Student: The target is 30S ribosomal protein S17e from Nitrososphaerota: MNRIKRISTELLQKYPDRFGLEFDANKKALNDLAVVRSKVLRNELAGYITAHLRKQEAQAKASMAAAAGETEEEQESEEEAEE
The starting minibinder is: SRAAQKVIRAARDFLAVFRSNPRERNAELGAQNLALIGRKLRRVRWSLDELRELRRLVRQIMEAARGNPELYRKAERALRRIERKIRRKEAAMS

Predicted starting complex, target first:
Amino acid sequence: MNRIKRISTELLQKYPDRFGLEFDANKKALNDLAVVRSKVLRNELAGYITAHLRKQEAQAKASMAAAAGETEEEQESEEEAEE
Amino acid sequence: SRAAQKVIRAARDFLAVFRSNPRERNAELGAQNLALIGRKLRRVRWSLDELRELRRLVRQIMEAARGNPELYRKAERALRRIERKIRRKEAAMS
């Protein structure tokens, strides 16, 4: 059953607009898509997908914060990399 | 520049989120991202390749924002600014 990550990745690629940050909604989406017959597996996939999307959002916020702070880094554009 | 690369990374990371979950609160994150892009277009040094990559990402953000007119308009405005900056750089290279 370590296939939860692989199946979740395939589902997110195939149905990127069907899943969100809410467990119950993701579980309903998996049920509606009828691609997984096992209730246990659907619950595990919903949990994994929910956690994955929440982590993705946190990373996007972190990337934006890093970009916002780059004002101090603009002065470094003169190729500070010395061989 | 490194600063430009961070803005590109932020746009790329946001696009991944928004395509997977175009909910209202992610639209607000998108508005913040586009505002950041607008500010950094003026304050950061951009190569032509970096501007072309940012253009590609903002086009995708705009397409994903079809269901959110305010976010769509913000992406469209950012896209026009990016395209103008590209044309100016291309002209300066002649």
């Amino acid at each position: 059953m370590n296939r939860i990550k692989r199946i979740s990745t395939e589902l997110l690629q195939k149905y990127p607009d069907r899943f969100g940050l809410e467990f119950d909604a993701n579980k309903k989406a998996l049920n509606d898509l009828a691609v997984v017959r096992s209730k246990v597996l659907r619950n595990e996939l919903a949990g994994y997908i929910t956690a994955h999307l929440r982590k993705q959002e946190a990373q996007a916020k972190a990337s934006m914060a890093a970009a916002a702070g780059e004002t101090e880094e603009e002065q470094e554009s003169e190729e500070e990399a010395e061989e | 520049s490194r600063a430009a690369q961070k803005v590109i990374r932020a746009a790329r990371d946001f696009l991944a989120v928004f395509r997977s979950n175009p909910r209202e609160r992610n639209a607000e994150l998108g508005a913040q991202n586009l505002a950041l892009i607008g500010r950094k277009l003026r304050r950061v040094r951009w190569s032509l390749d970096e501007l072309r990559e940012l253009r590609r990402l903002v086009r995708q953000i705009m397409e994903a924002a079809r269901g959110n007119p305010e976010l769509y308009r913000k992406a469209e405005r950012a896209l026009r600014r990016i395209e103008r900056k590209i044309r100016r750089k291309e002209a300066a290279m002649s």

Tutor: Every structure and outcome here is computed, so the rankings reflect predictions rather than measured binding.

Student: The first variant changes binder alanine 10 to tryptophan and arginine 25 to glycine. Ala10 sits against target Ser63 and Met64, and Arg25 against target Leu21.

Tutor: It ranks far worse, with no reliable binding arrangement. Tryptophan may be too bulky there, and glycine may loosen the binder's second helix.

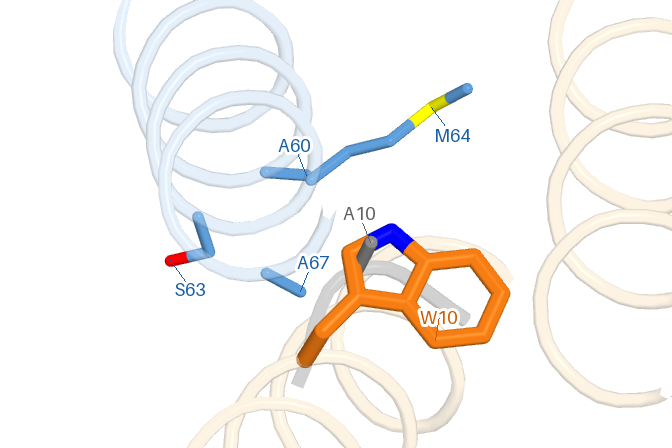
Alanine 10 to tryptophan near target Ser63 and Met64, with the old side chain gray, the new orange and target residues blue. The close-ups each come from a single predicted structure, whose polar contacts are dashed; some don't hold up in repeat predictions, and the text doesn't count them.

Student: What about lysine 6 to leucine, aspartate 13 to glutamate and arginine 43 to lysine? Lys6 meets target Ala67 and Glu70, Asp13 touches target Ala60 and hydrogen-bonds to Ser63, and Arg43 grazes target Glu74.

Tutor: Together they are predicted to be neutral. Leu6 keeps the same neighbors and Glu13 keeps the hydrogen bond, which may explain why.

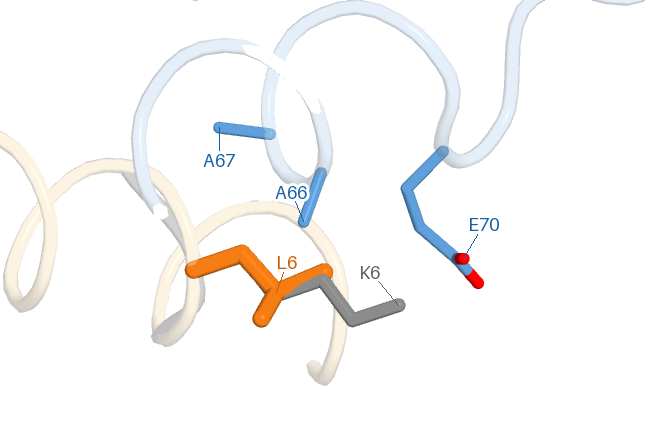
Lysine 6 to leucine beside target Ala66, Ala67 and Glu70.

Student: And glutamine 32 to lysine, with arginine 45 to proline? Gln32 touches target Met64, while Arg45 lies in a loop without lasting contact.

Tutor: The ranking hardly moves. Lys32 still meets target Met64, probably through its hydrocarbon stem.

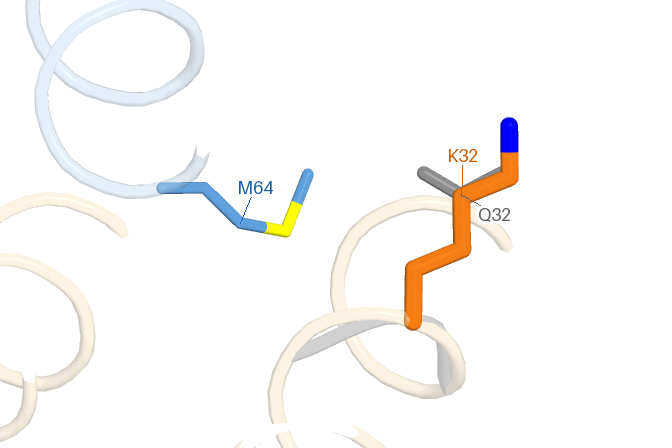
Glutamine 32 to lysine beside target Met64.

Student: Suppose valine 7, leucine 29 and arginine 45 all go to glutamate. Val7 brushes target Ala67, and Leu29 rests on target Lys61 and Met64.

Tutor: That is expected to hurt badly, and no dependable complex emerges. Added negative charge may suit neither the greasy Met64 patch nor the target's acidic tail.

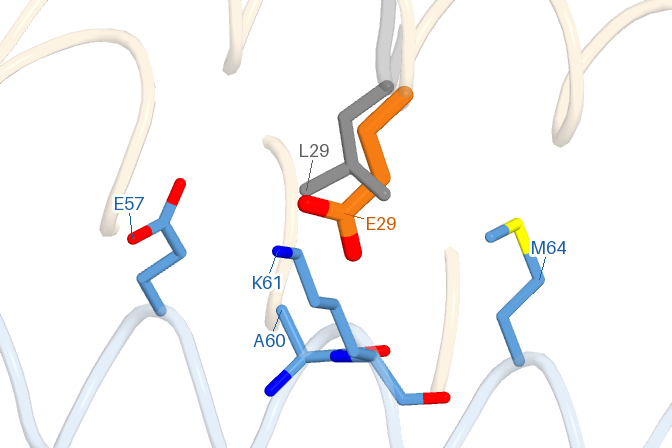
Leucine 29 to glutamate, overlaid on the parent's pose near target Glu57, Lys61 and Met64.

Student: How about lysine 6 to tyrosine, leucine 29 to isoleucine and glutamine 32 to methionine? The originals cover target Lys61, Met64, Ala67 and Glu70.

Tutor: It ranks level with the parent. Tyr6 lies on target Ala66 and Ala67, Ile29 meets Glu57 and Lys61, and Met32 only skims Met64. Contacts seem traded rather than added.

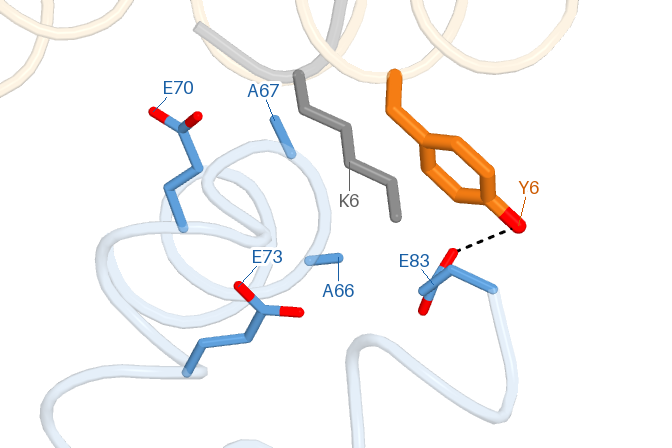
Lysine 6 to tyrosine near target Ala66, Ala67 and Glu70.

Student: Take phenylalanine 14 to alanine, leucine 36 to glutamine and lysine 40 to arginine. Leu36 touches target Met64 and Ala68; Phe14 and Lys40 make only glancing contact.

Tutor: Predicted binding is essentially unchanged. Gln36 and Arg40 hydrogen-bond to the target backbone at Met64 and Ala67 respectively, perhaps offsetting contacts lost by binder Leu29 and Gln32.

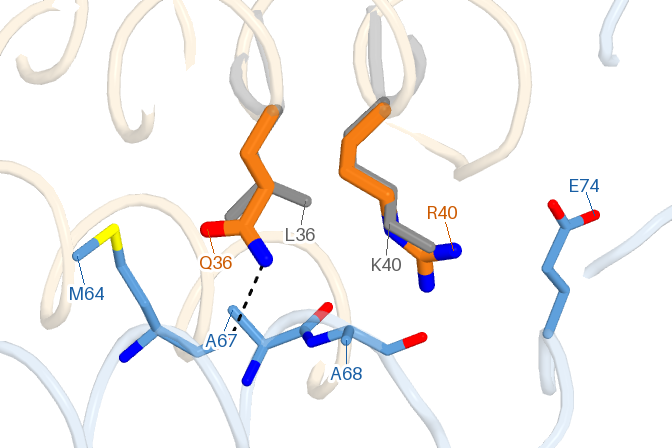
Lysine 40 to arginine and leucine 36 to glutamine near target Met64, Ala67 and Ala68.

Student: What of arginine 9 to leucine, leucine 36 to isoleucine and valine 44 to methionine? Beside Leu36's contacts, Arg9 just grazes target Ser63, and Val44 has no stable partner.

Tutor: The set is predicted to be neutral. Ile36 covers target Met64, Ala67 and Ala68, while binder Ala10 and Asn33 lose Met64. Either branched hydrophobe seems to fit.

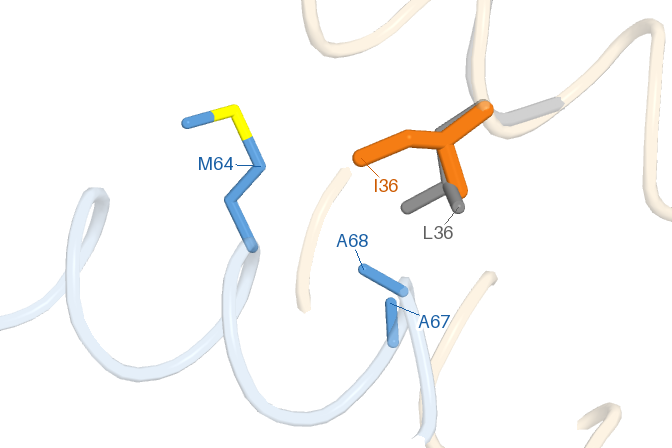
Leucine 36 to isoleucine beside target Met64, Ala67 and Ala68.

Student: Now phenylalanine 18 to tyrosine, arginine 23 to serine and isoleucine 82 to valine. None has a lasting target contact.

Tutor: This variant ranks far better and becomes the parent. The binder shifts, placing Ser23 against target Pro16 and Asp17. The backbones of binder Arg19 and Ser20 hydrogen-bond to target Gln13, and Ser20 also bonds to His52. A smaller residue at 23 may let the loop approach, though no substitution is isolated.

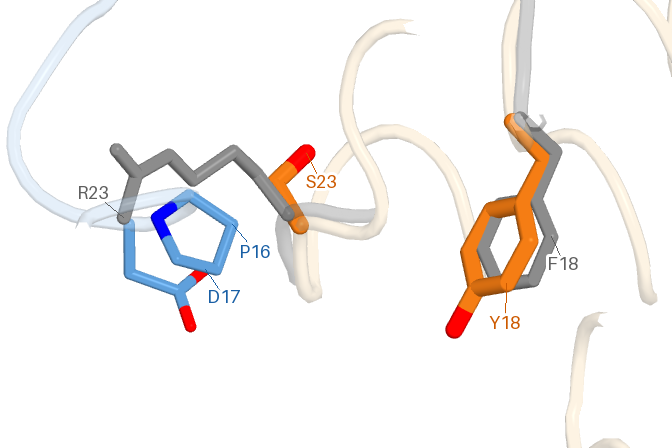
Arginine 23 to serine and phenylalanine 18 to tyrosine, with target Pro16 and Asp17.

Student: Then serine 20 to arginine, arginine 45 to tyrosine and valine 82 back to isoleucine? Ser20 bonds to target Gln13, His52 and Gln56, and Arg45 now touches target Glu79.

Tutor: These are predicted to weaken binding sharply. The binder moves, and Arg20 reaches target Thr9 and keeps Gln13 but loses His52 and Gln56. Tyr45 loses Glu79. Arginine is plausibly too long for serine's polar niche.

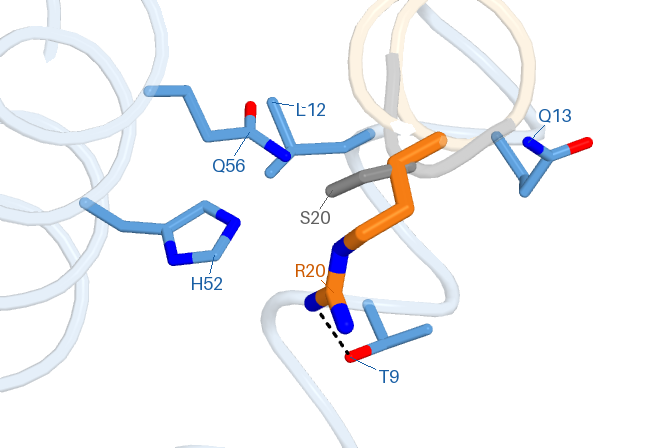
Serine 20 to arginine among target Thr9, Gln13, His52 and Gln56.

Student: Consider arginine 2 to leucine, valine 44 to arginine and tryptophan 46 to tyrosine. Only Arg2 reaches the target, brushing Glu78.

Tutor: No real change is expected, although Leu2 meets target Glu74 and Arg44 forms a salt bridge with target Glu79. Contacts with this probably flexible tail may be worth little.

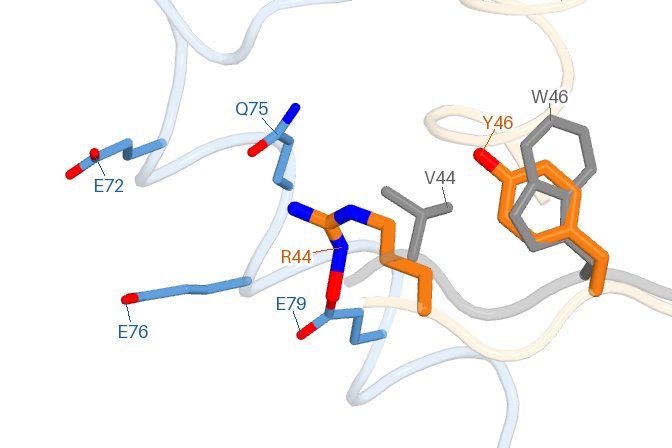
Valine 44 to arginine and tryptophan 46 to tyrosine near target Gln75 and Glu79.

Student: And phenylalanine 14 to alanine, glutamate 24 to arginine and alanine 78 to valine? Of these, just Glu24 touches the target, its backbone bonding to Asp17.

Tutor: The combination is expected to help, and becomes the parent. Arg24 keeps that bond and adds a salt bridge to target Asp17. Replacing like charges with opposite ones is the likeliest reason, though the other substitutions may contribute.

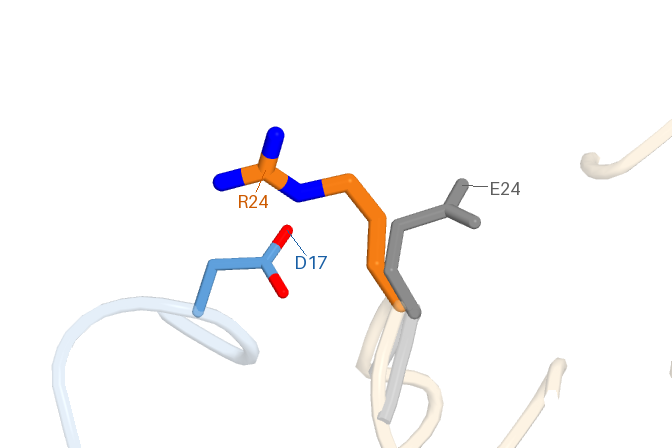
Glutamate 24 to arginine beside target Asp17.

Student: What about arginine 24 to asparagine, leucine 29 to tyrosine and lysine 40 to tyrosine? Arg24 pairs with target Asp17, Leu29 touches target Lys61 and Met64, and Lys40 bonds to target Ala67's backbone.

Tutor: That ranks much worse. The salt bridge disappears, and position 29 leaves Met64. Tyr29 and Tyr40 hydrogen-bond to target Glu57 and Thr71 respectively, apparently without making up for it.

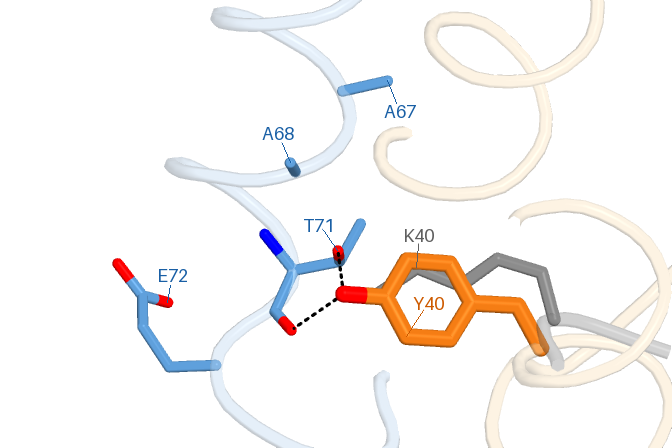
Lysine 40 to tyrosine near target Ala67, Ala68 and Thr71.

Student: Serine 23 to threonine, with arginine 43 to tyrosine? Ser23 nestles against target Pro16 and Asp17, while Arg43 skims target Glu73.

Tutor: The pair is predicted to be strongly deleterious. Thr23 loses Pro16, and the binder's hydrogen bonds to target Gln13 and His52 vanish. Even an extra methyl group may displace this loop, though Tyr43 could share the blame.

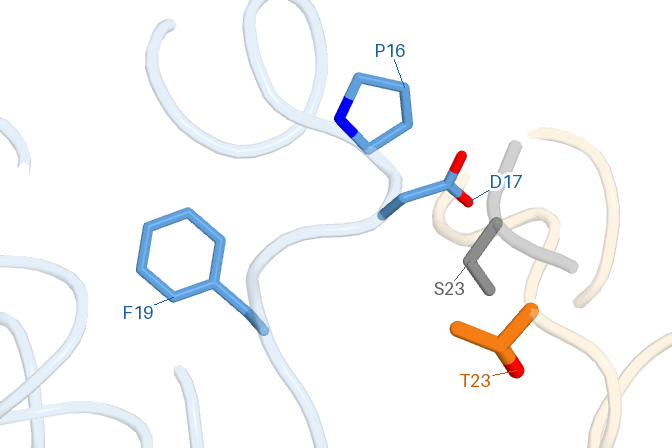
Serine 23 to threonine near target Pro16, Asp17 and Phe19.

Student: How do valine 17 to alanine and asparagine 26 to phenylalanine fare? Val17 touches target Gln56, and Asn26 has no regular partner.

Tutor: They are predicted to strengthen binding and are carried forward. Phe26 lies across target Leu53, Gln56 and Glu57, and Ala17's backbone bonds to Gln56, while binder Ser20 loses its bond there. The ring probably buries previously unused surface.

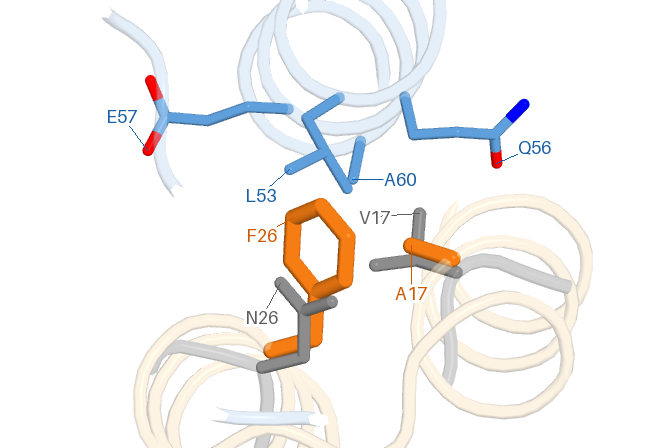
Asparagine 26 to phenylalanine and valine 17 to alanine near target Leu53, Gln56 and Glu57.

Student: And serine 1 to leucine, alanine 17 to methionine and lysine 40 to isoleucine? Ser1 grazes target Glu72, Ala17 bonds to target Gln56, and Lys40 to target Glu70's backbone.

Tutor: It ranks alongside the parent. Met17 keeps the backbone bond and touches target Ala60, while Leu1 and Ile40 lose contact. So position 17 apparently need not be small, and Lys40's bond looks dispensable.

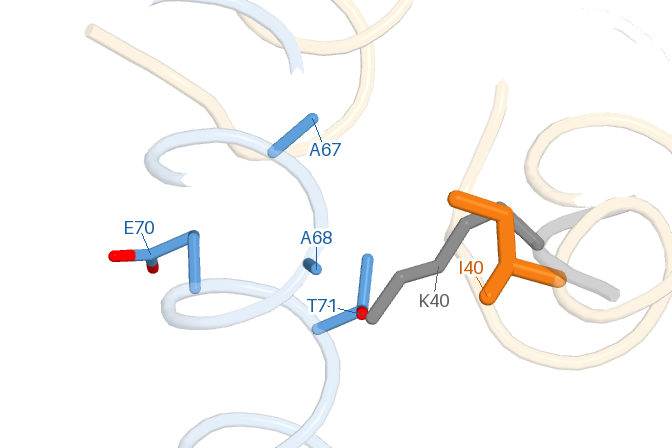
Lysine 40 to isoleucine near target Ala68, Glu70 and Thr71.

Student: What about lysine 6 to arginine, serine 23 to asparagine and leucine 36 to proline? Lys6 forms a salt bridge with target Glu70, Ser23 touches target Pro16, and Leu36 covers target Met64, Ala67 and Ala68.

Tutor: These are expected to hurt greatly, leaving no trustworthy placement. Proline probably disrupts the second helix, and asparagine may crowd the loop.

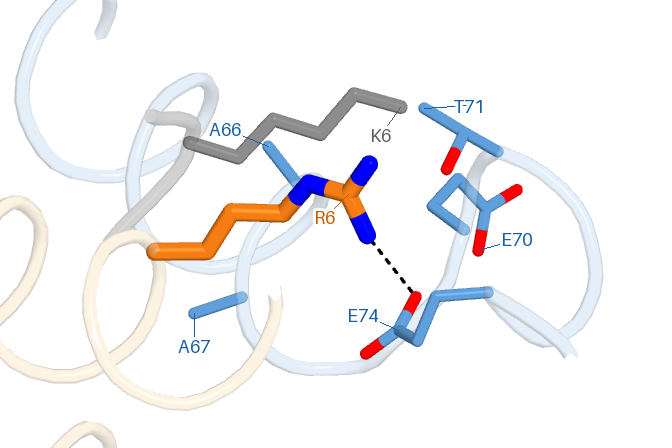
Lysine 6 to arginine near target Ala66, Ala67 and Glu70.

Student: Which design ranks best overall, and what does this target want?

Tutor: The best ranks far above the start, with a confidently predicted interface. It carries Ala14, Ala17, Tyr18, Ser23, Arg24, Phe26, Val78 and Val82: SRAAQKVIRAARDALAAYRSNPSRRFAELGAQNLALIGRKLRRVRWSLDELRELRRLVRQIMEAARGNPELYRKAERVLRRVERKIRRKEAAMS

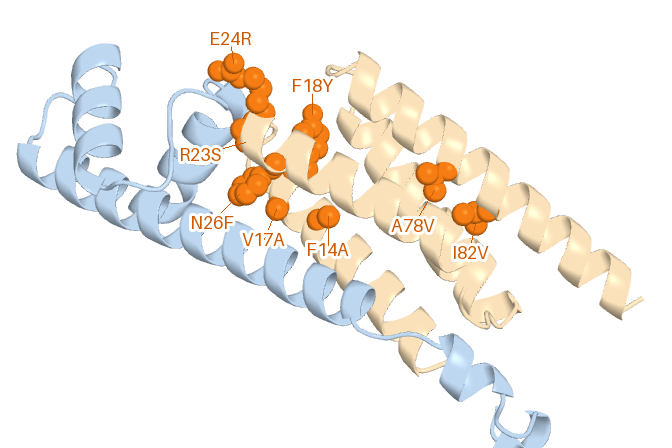
The final complex, with the target pale blue, the binder pale orange and side chains that differ from the start as orange spheres.

Tutor: The predictions favor small serines at binder positions 20 and 23, where the turn between helices meets target Gln13, Pro16 and His52. They also favor a positive charge at 24 facing target Asp17, and an aromatic ring at 26 over target Leu53, Gln56 and Glu57.

Along the target's helix from Lys61 to Ala68, they support keeping binder position 10 small, an aliphatic residue at 29, and leucine, isoleucine or glutamine at 36. Positions 6, 17, 32 and 40 tolerate some variety.

They argue against enlarging 10, 20 or 23, putting glycine or proline in the second helix, and adding several glutamates. Since substitutions came in groups, each of these preferences remains an inference.